User: The target is the putative catalytic core domain of a MazG NTP pyrophosphohydrolase from Mycobacterium dioxanotrophicus: MDQENTMKDWEQPYTDAANEILREAESARAKFAPFNSSHEGYAVIAEELDELWDDVKGNDVPHAIEEAVQVGAMALRFIADMRAKYGRLSDGALARIAREAEADR

The starting binder is a nanobody: DVQLVESGGGLVQPGGSLRLSCAASESNISGYYWAWYRQGPGEQRELVAVIQRSGGTIYADSVKGRFTISRDNAKNMVYLLMSNLRPEDTAVYYCNRLYGQPWGQGTQVTVSS

Here is the predicted structure of the unmutated complex.
Amino acid sequence: MDQENTMKDWEQPYTDAANEILREAESARAKFAPFNSSHEGYAVIAEELDELWDDVKGNDVPHAIEEAVQVGAMALRFIADMRAKYGRLSDGALARIAREAEADR
Amino acid sequence: DVQLVESGGGLVQPGGSLRLSCAASESNISGYYWAWYRQGPGEQRELVAVIQRSGGTIYADSVKGRFTISRDNAKNMVYLLMSNLRPEDTAVYYCNRLYGQPWGQGTQVTVSS
Repeated sequence: MDQENTMKDWEQPYTDAANEILREAESARAKFAPFNSSHEGYAVIAEELDELWDDVKGNDVPHAIEEAVQVGAMALRFIADMRAKYGRLSDGALARIAREAEADR
Repeated sequence: DVQLVESGGGLVQPGGSLRLSCAASESNISGYYWAWYRQGPGEQRELVAVIQRSGGTIYADSVKGRFTISRDNAKNMVYLLMSNLRPEDTAVYYCNRLYGQPWGQGTQVTVSS
């Protein structure tokens, strides 16, 4: 592992959280198939967000942190799975997809 | 032990309607998101509809405006009302907790003239 140059005080806690999110996303992907659609991925993220809110309402910060990791992990999976399904698109193709999604709103 | 029993499928003409039912014998359904999925021959199982804890709903683009998911918390039942059915809706339909396992047997819907 390469030694990092200089790290500001706030960077290490963010790096630790990012690593936790990544490991949870990998664990979930090992258990579950990739998201089959953006609608499925959205629904899963939304459910994790509801669970986070339950912990926040209860002032249960330790469990809220755990649930926030789930939200982040499912978002990471959304990104990876949708990119894999649709490939790396040109900027024009991505713009077209975004316009179609906005029109459906 | 855990059983998800889907029913209400059948053979229907294009433009017809069906109501699918899902009995969830083990779970209190009100605390979770519930979903209908479908799988056509040789295809992956795909999301059709979700009902959120709040009662809010999410639909795949292909069924939006034609299908309605609903639930009865007292009976532990989830429903899918399918209207204006098309041949491409032909599939085995499954219910489950969102992203849940295991799966039930499903119920076959066939839309054919």

Where does it sit?

Advisor: On a helical face spanning the target's H39 to D54, mixing small hydrophobic residues with acidic ones, beside a loop carrying F32 and F35. Numbering is sequential along each chain, not an antibody scheme. All structures and binding changes here are computed, not measured in a lab.

User: The first trial is Y33L/I58F. The binder's Y33, in CDR1, lies against the target's A46, E47 and D50, hydrogen bonding to each. I58, in CDR2, rests on the target's H39, Y42 and A43. Better binder or worse?

Advisor: Far worse, by prediction, with no reliable pose. Leucine lacks tyrosine's hydroxyl and phenylalanine may crowd the helix; either could be responsible. The start remains the current lead.

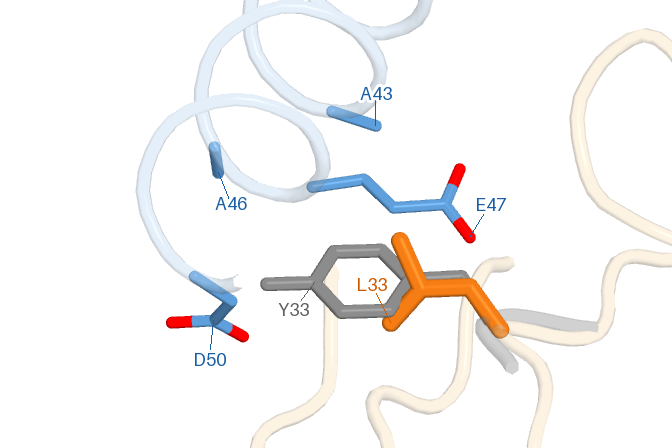
Y33L overlaid on the earlier pose near target A46, E47 and D50, with old side chains gray, new ones orange and target residues blue. These views use one predicted model apiece and draw its polar contacts as dashes; a bond that most other predictions lack is treated as absent in the text.

User: In CDR3, Y99 touches the target's F32, F35, E40 and V44 and hydrogen bonds to R77 and the A33 backbone. Q101 grazes target K31 and F32, and CDR2's Q52 grazes A46. What is Q52R/Y99H/Q101P likely to do to binding?

Advisor: Likely enhance it, making this the current lead. H99 gives up E40 and A33 but keeps the rest, P101 settles against F32, and R52 brushes Y42, A46 and D50. Proline's packing may help, though no mutation is isolated.

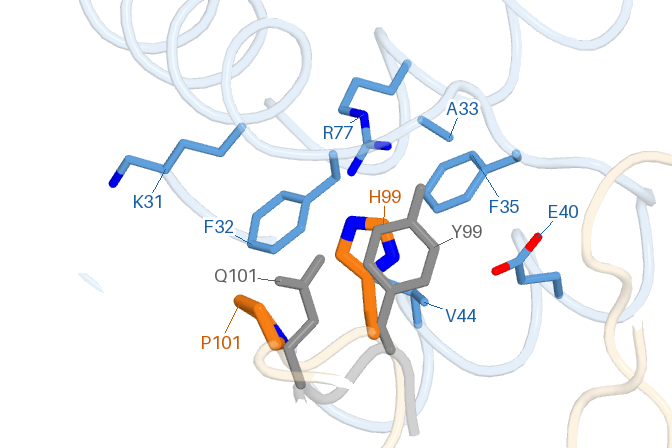
Y99H and Q101P with target F32, F35, V44 and R77.

User: CDR3's L98 covers the target's A43 and V44, and Y33 bonds to D50. How would binding shift with Y33F/L98F?

Advisor: It would probably weaken sharply, and the pose becomes uncertain. Position 33 keeps its ring but loses the hydroxyl, while F98 may be too bulky for that patch.

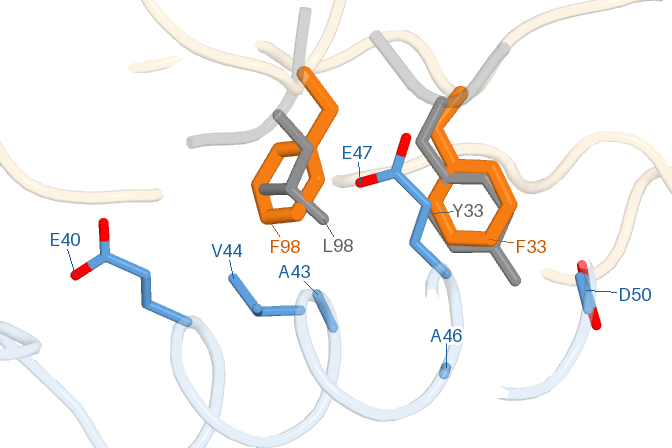
Y33F and L98F with target A43, V44 and D50.

User: CDR2's S54 has no steady contact, and P101 leans on target F32. Does S54N/P101G hold on as well as the current lead?

Advisor: Yes, about as well in the model, and the lead stays. Neither new residue makes steady contact; Y33 gains a bond to the target's A46 backbone while H99 leaves F35. Proline's packing therefore looks dispensable.

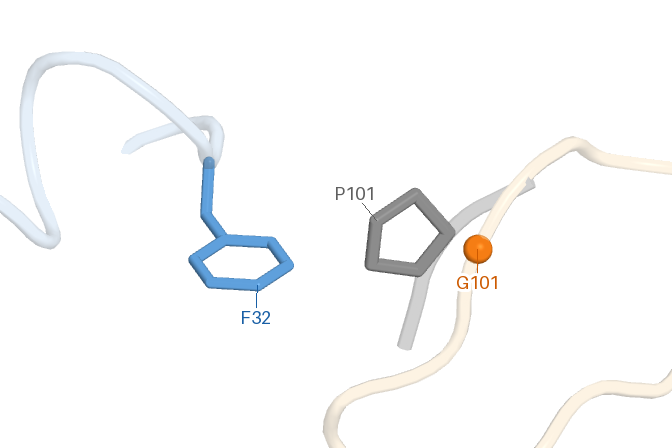
P101G beside target F32.

User: CDR2's R53 lies against target D50 and forms salt bridges with D50 and D54; Y59 only skims target H39. True or false: R53L/Y59W binds about as well as the current lead?

Advisor: False; predicted binding is far worse, with no trustworthy placement. Leucine cannot pair with the aspartates, a plausible cause, though the tryptophan could contribute.

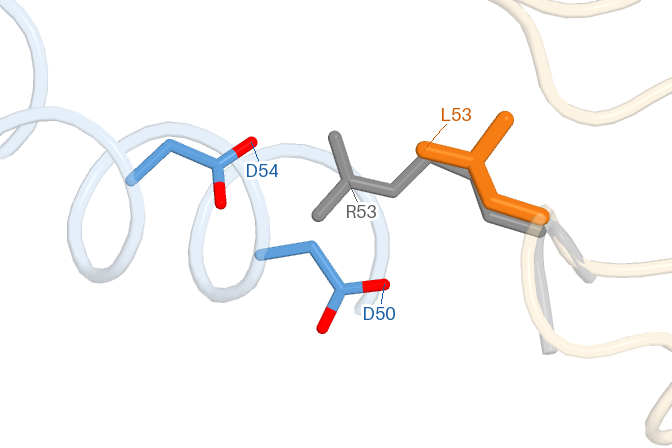
R53L with target D50 and D54.

User: Y33E/L98I replaces the tyrosine on target A46, E47 and D50 and the leucine on A43 and V44. Better or worse?

Advisor: Much worse, as modelled, without a settled pose. Glutamate probably repels the target's acids, and isoleucine branches nearer the backbone than leucine, so it may fit differently.

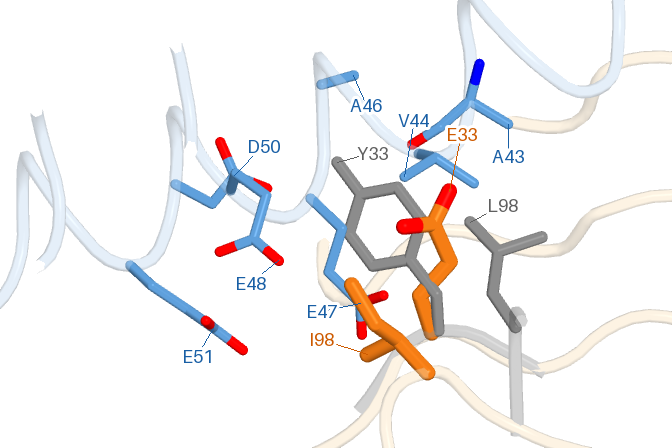
Y33E and L98I overlaid on the earlier pose near target V44, E47 and D50.

User: Y33 and R53 both engage target D50. What is Y33H/R53V likely to do?

Advisor: Likely diminish binding greatly; no dependable pose emerges. Histidine can hydrogen bond but is shorter than tyrosine, and valine is uncharged, so D50 may lose both partners.

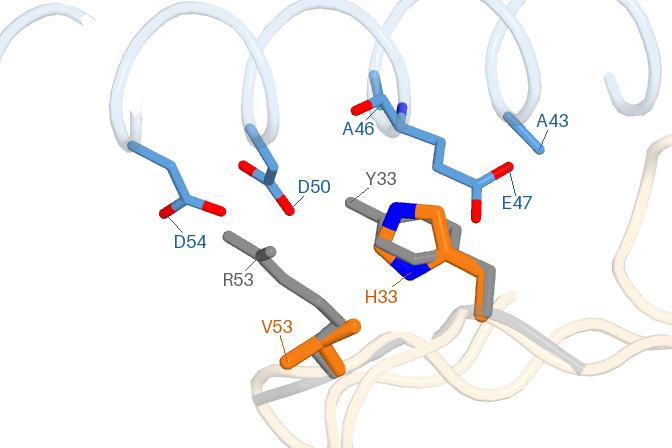
Y33H and R53V overlaid on the earlier pose near target D50 and D54.

User: Y59 skims target H39, and L98 covers A43 and V44. How would binding shift with Y59N/L98E?

Advisor: It would likely weaken drastically, with the placement unresolved. Glutamate brings charge onto a hydrophobic patch near target E47, which seems the likelier culprit.

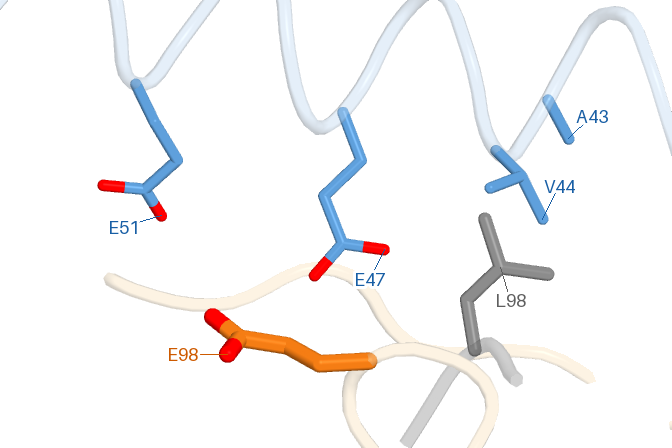
L98E with target A43, V44, E47 and E51.

User: The binder's Y32 grazes target E47, I58 rests on H39, Y42 and A43, and L98 on A43 and V44. Does Y32R/I58F/L98G hold on as well?

Advisor: No, it is predicted to hold far less well, and its pose is unreliable. Glycine removes the side chain covering V44, but the other mutations may share the blame.

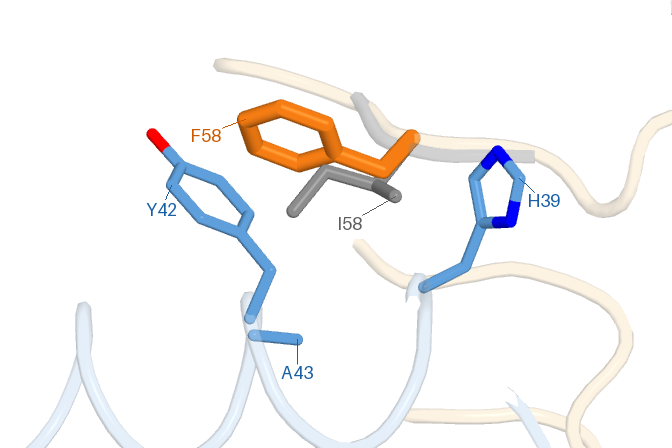
I58F overlaid on the earlier pose near target H39, Y42 and A43.

User: Y33 spans target A46, E47 and D50, while Y59 hardly reaches H39. True or false: Y33N/Y59T about matches the current lead?

Advisor: False; computed binding is far worse, with no convincing pose. Asparagine is polar but probably too small to replace the ring's packing. Y59T's share is unknown.

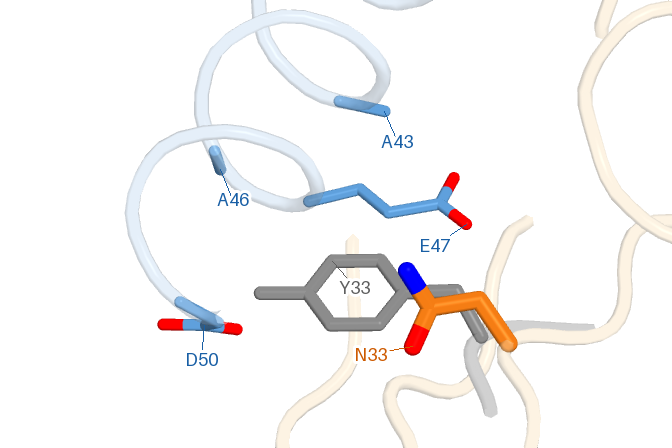
Y33N with target A46, E47 and D50.

User: In CDR3, G100 has no steady contact and P101 leans on target F32. Is G100F/P101N better or worse?

Advisor: Better, by prediction, and it becomes the current lead. N101 still packs against F32 and adds a hydrogen bond to the target's K31 backbone. F100 brushes F32, while H99 leaves F35. The new bond may secure the loop, though the mutations aren't separated.

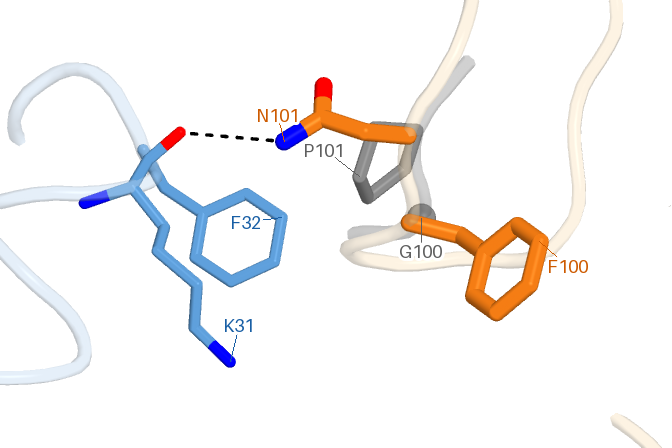
G100F and P101N with target K31 and F32.

User: CDR2's V50 sits on target A43, and R53 lies against D50 and pairs with D54. What is V50P/R53T likely to do?

Advisor: Likely cut binding severely, leaving the pose in doubt. Threonine cannot form a salt bridge, and proline may distort the binder's strand.

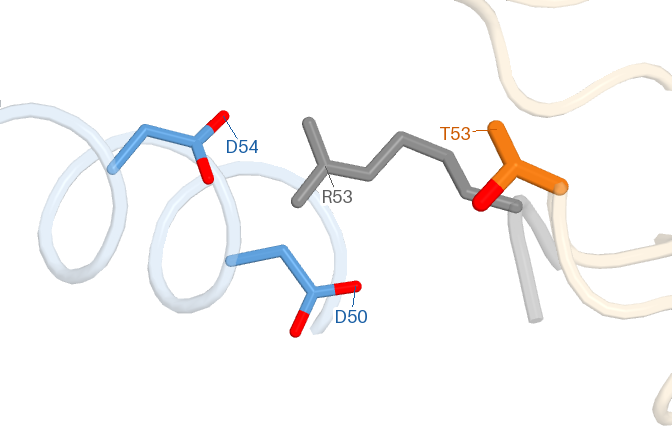
R53T overlaid on the earlier pose near target D50 and D54.

User: R53 meets target D50 and D54, and I58 meets H39, Y42 and A43. How would binding shift with R53K/I58M?

Advisor: It would probably weaken greatly. K53 keeps the D54 salt bridge but no longer packs against D50; M58 keeps Y42 and A43 but loses H39. This suggests that shape matters beyond charge or hydrophobicity, at one position or both.

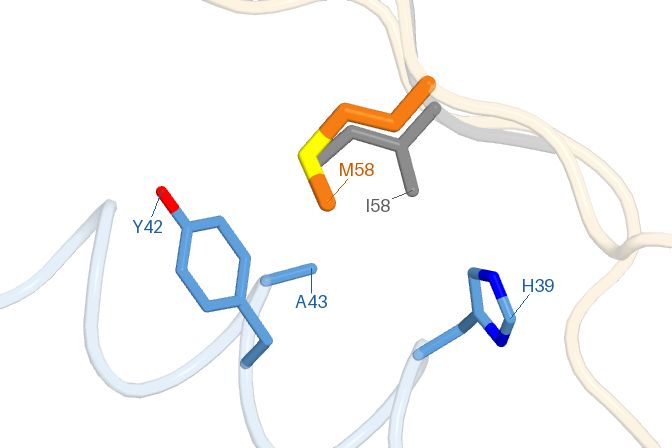
I58M with target H39, Y42 and A43.

User: H99 touches target F32, V44 and M74 and hydrogen bonds to R77, while F100 brushes F32. Does H99R/F100G hold on as well?

Advisor: No, less well in the model. R99 keeps F32 and V44 and gains a salt bridge to target E48, but puts positive charge beside R77. G100 makes no steady contact, and N101 stops packing against F32. Repulsion and lost packing may outweigh the bridge.

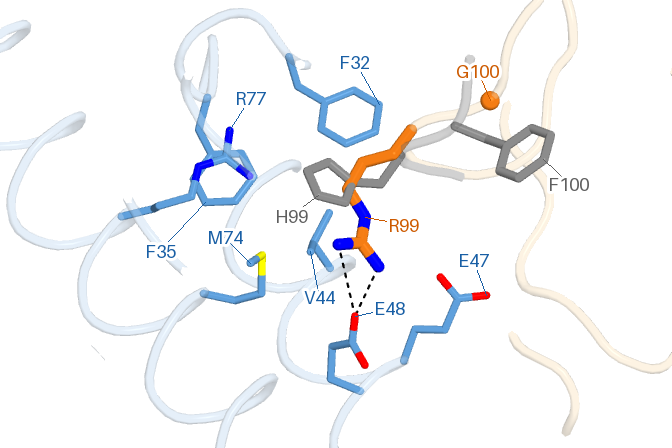
H99R and F100G with target F32, E48 and R77.

User: Y33 bonds to target E47 and D50; N101 bonds to the K31 backbone and touches F32. True or false: Y33D/N101S about equals the current lead?

Advisor: False; it is predicted to bind far worse, with no clear placement. Aspartate would face other acids, and serine may fall short of K31.

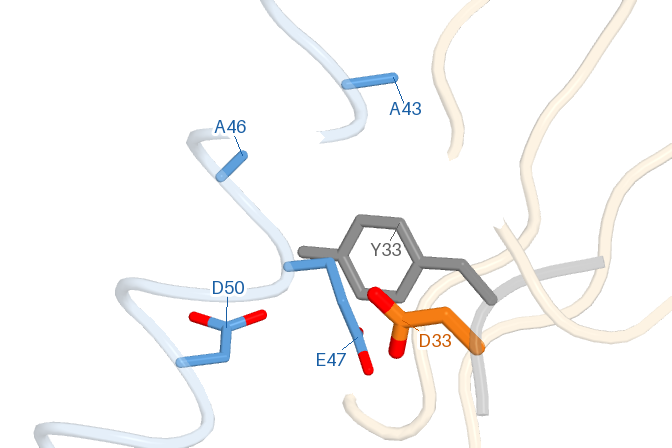
Y33D with target A46, E47 and D50.

User: Y33R/H99G changes the tyrosine on target E47 and D50 and the histidine bonded to R77. Better or worse?

Advisor: Far worse, as computed, with no credible pose. Arginine complements the acids in charge but may not fit like the ring, and glycine removes position 99's side chain.

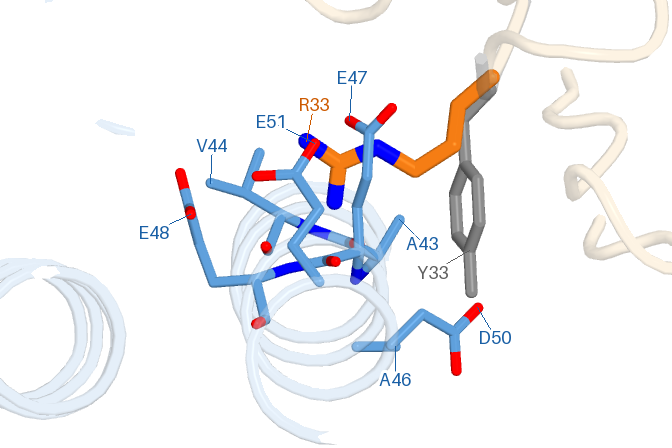
Y33R overlaid on the earlier pose near target E47, D50 and E51.

User: The binder's Y32 grazes target E47, and Y33 spans A46, E47 and D50. What is Y32L/Y33L likely to do?

Advisor: Likely diminish binding steeply, with the pose undetermined. Y32 touches so little that losing Y33's ring and hydroxyl seems the stronger explanation.

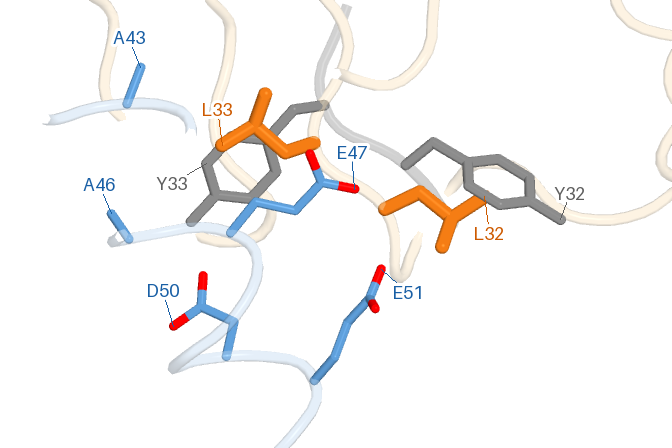
Y32L and Y33L with target A46, E47 and D50.

User: H99 contacts target F32, V44, M74 and R77, and F100 brushes F32. How would binding shift with H99N/F100Y?

Advisor: It would probably strengthen, so this becomes the current lead. N99 keeps F32, V44 and the R77 hydrogen bond but loses M74, and Y100 only brushes F32. The contacts don't explain the gain.

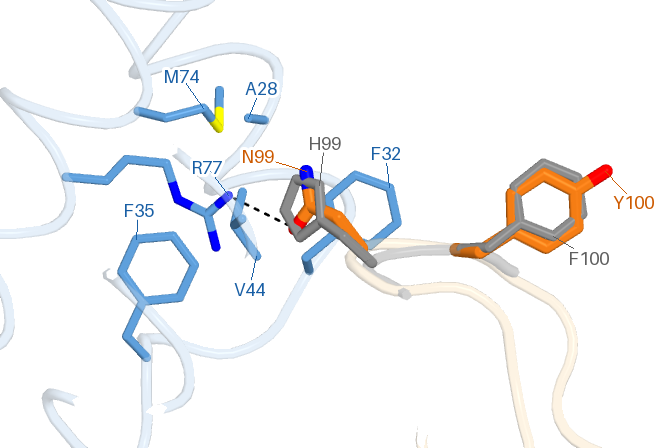
H99N and F100Y with target F32, V44, M74 and R77.

User: Which design is best overall?

Advisor: That one, carrying Q52R/Y99N/G100Y/Q101N relative to the start: DVQLVESGGGLVQPGGSLRLSCAASESNISGYYWAWYRQGPGEQRELVAVIRRSGGTIYADSVKGRFTISRDNAKNMVYLLMSNLRPEDTAVYYCNRLNYNPWGQGTQVTVSS

Its predicted binding is far better than the start's, and the modelled interface is moderately confident.

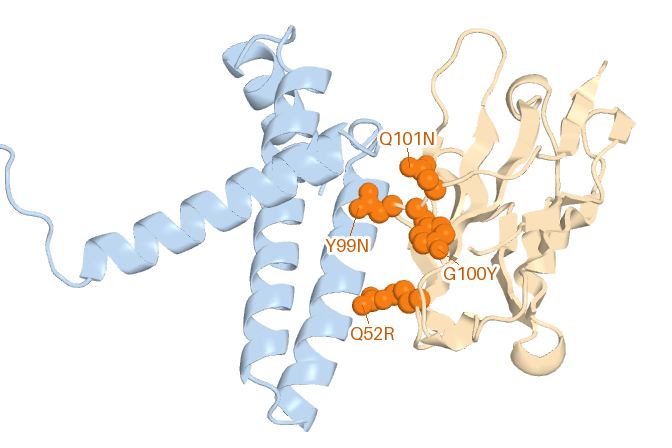
The final complex, target pale blue and binder pale orange, with side chains that differ from the start as orange spheres.

User: What does this target want from a binder?

Advisor: The predictions favor tyrosine at binder position 33 and arginine at 53, facing the target's acidic stretch from E47 to D54. They favor the aliphatic V50, I58 and L98 over the patch around target A43, with framework Y37 and L47 meeting E40. Every variant altering 33, 50, 53, 58 or 98 has far worse predicted binding, though always with other mutations present.

CDR3 positions 99 to 101 offer room for change. The predictions favor a neutral hydrogen bonding partner for target R77 at 99, an aromatic near F32 at 100, and asparagine reaching the K31 backbone at 101. They argue against acids at 33 or 98, positive charge beside R77, and even conservative swaps among the residues gripping the helix.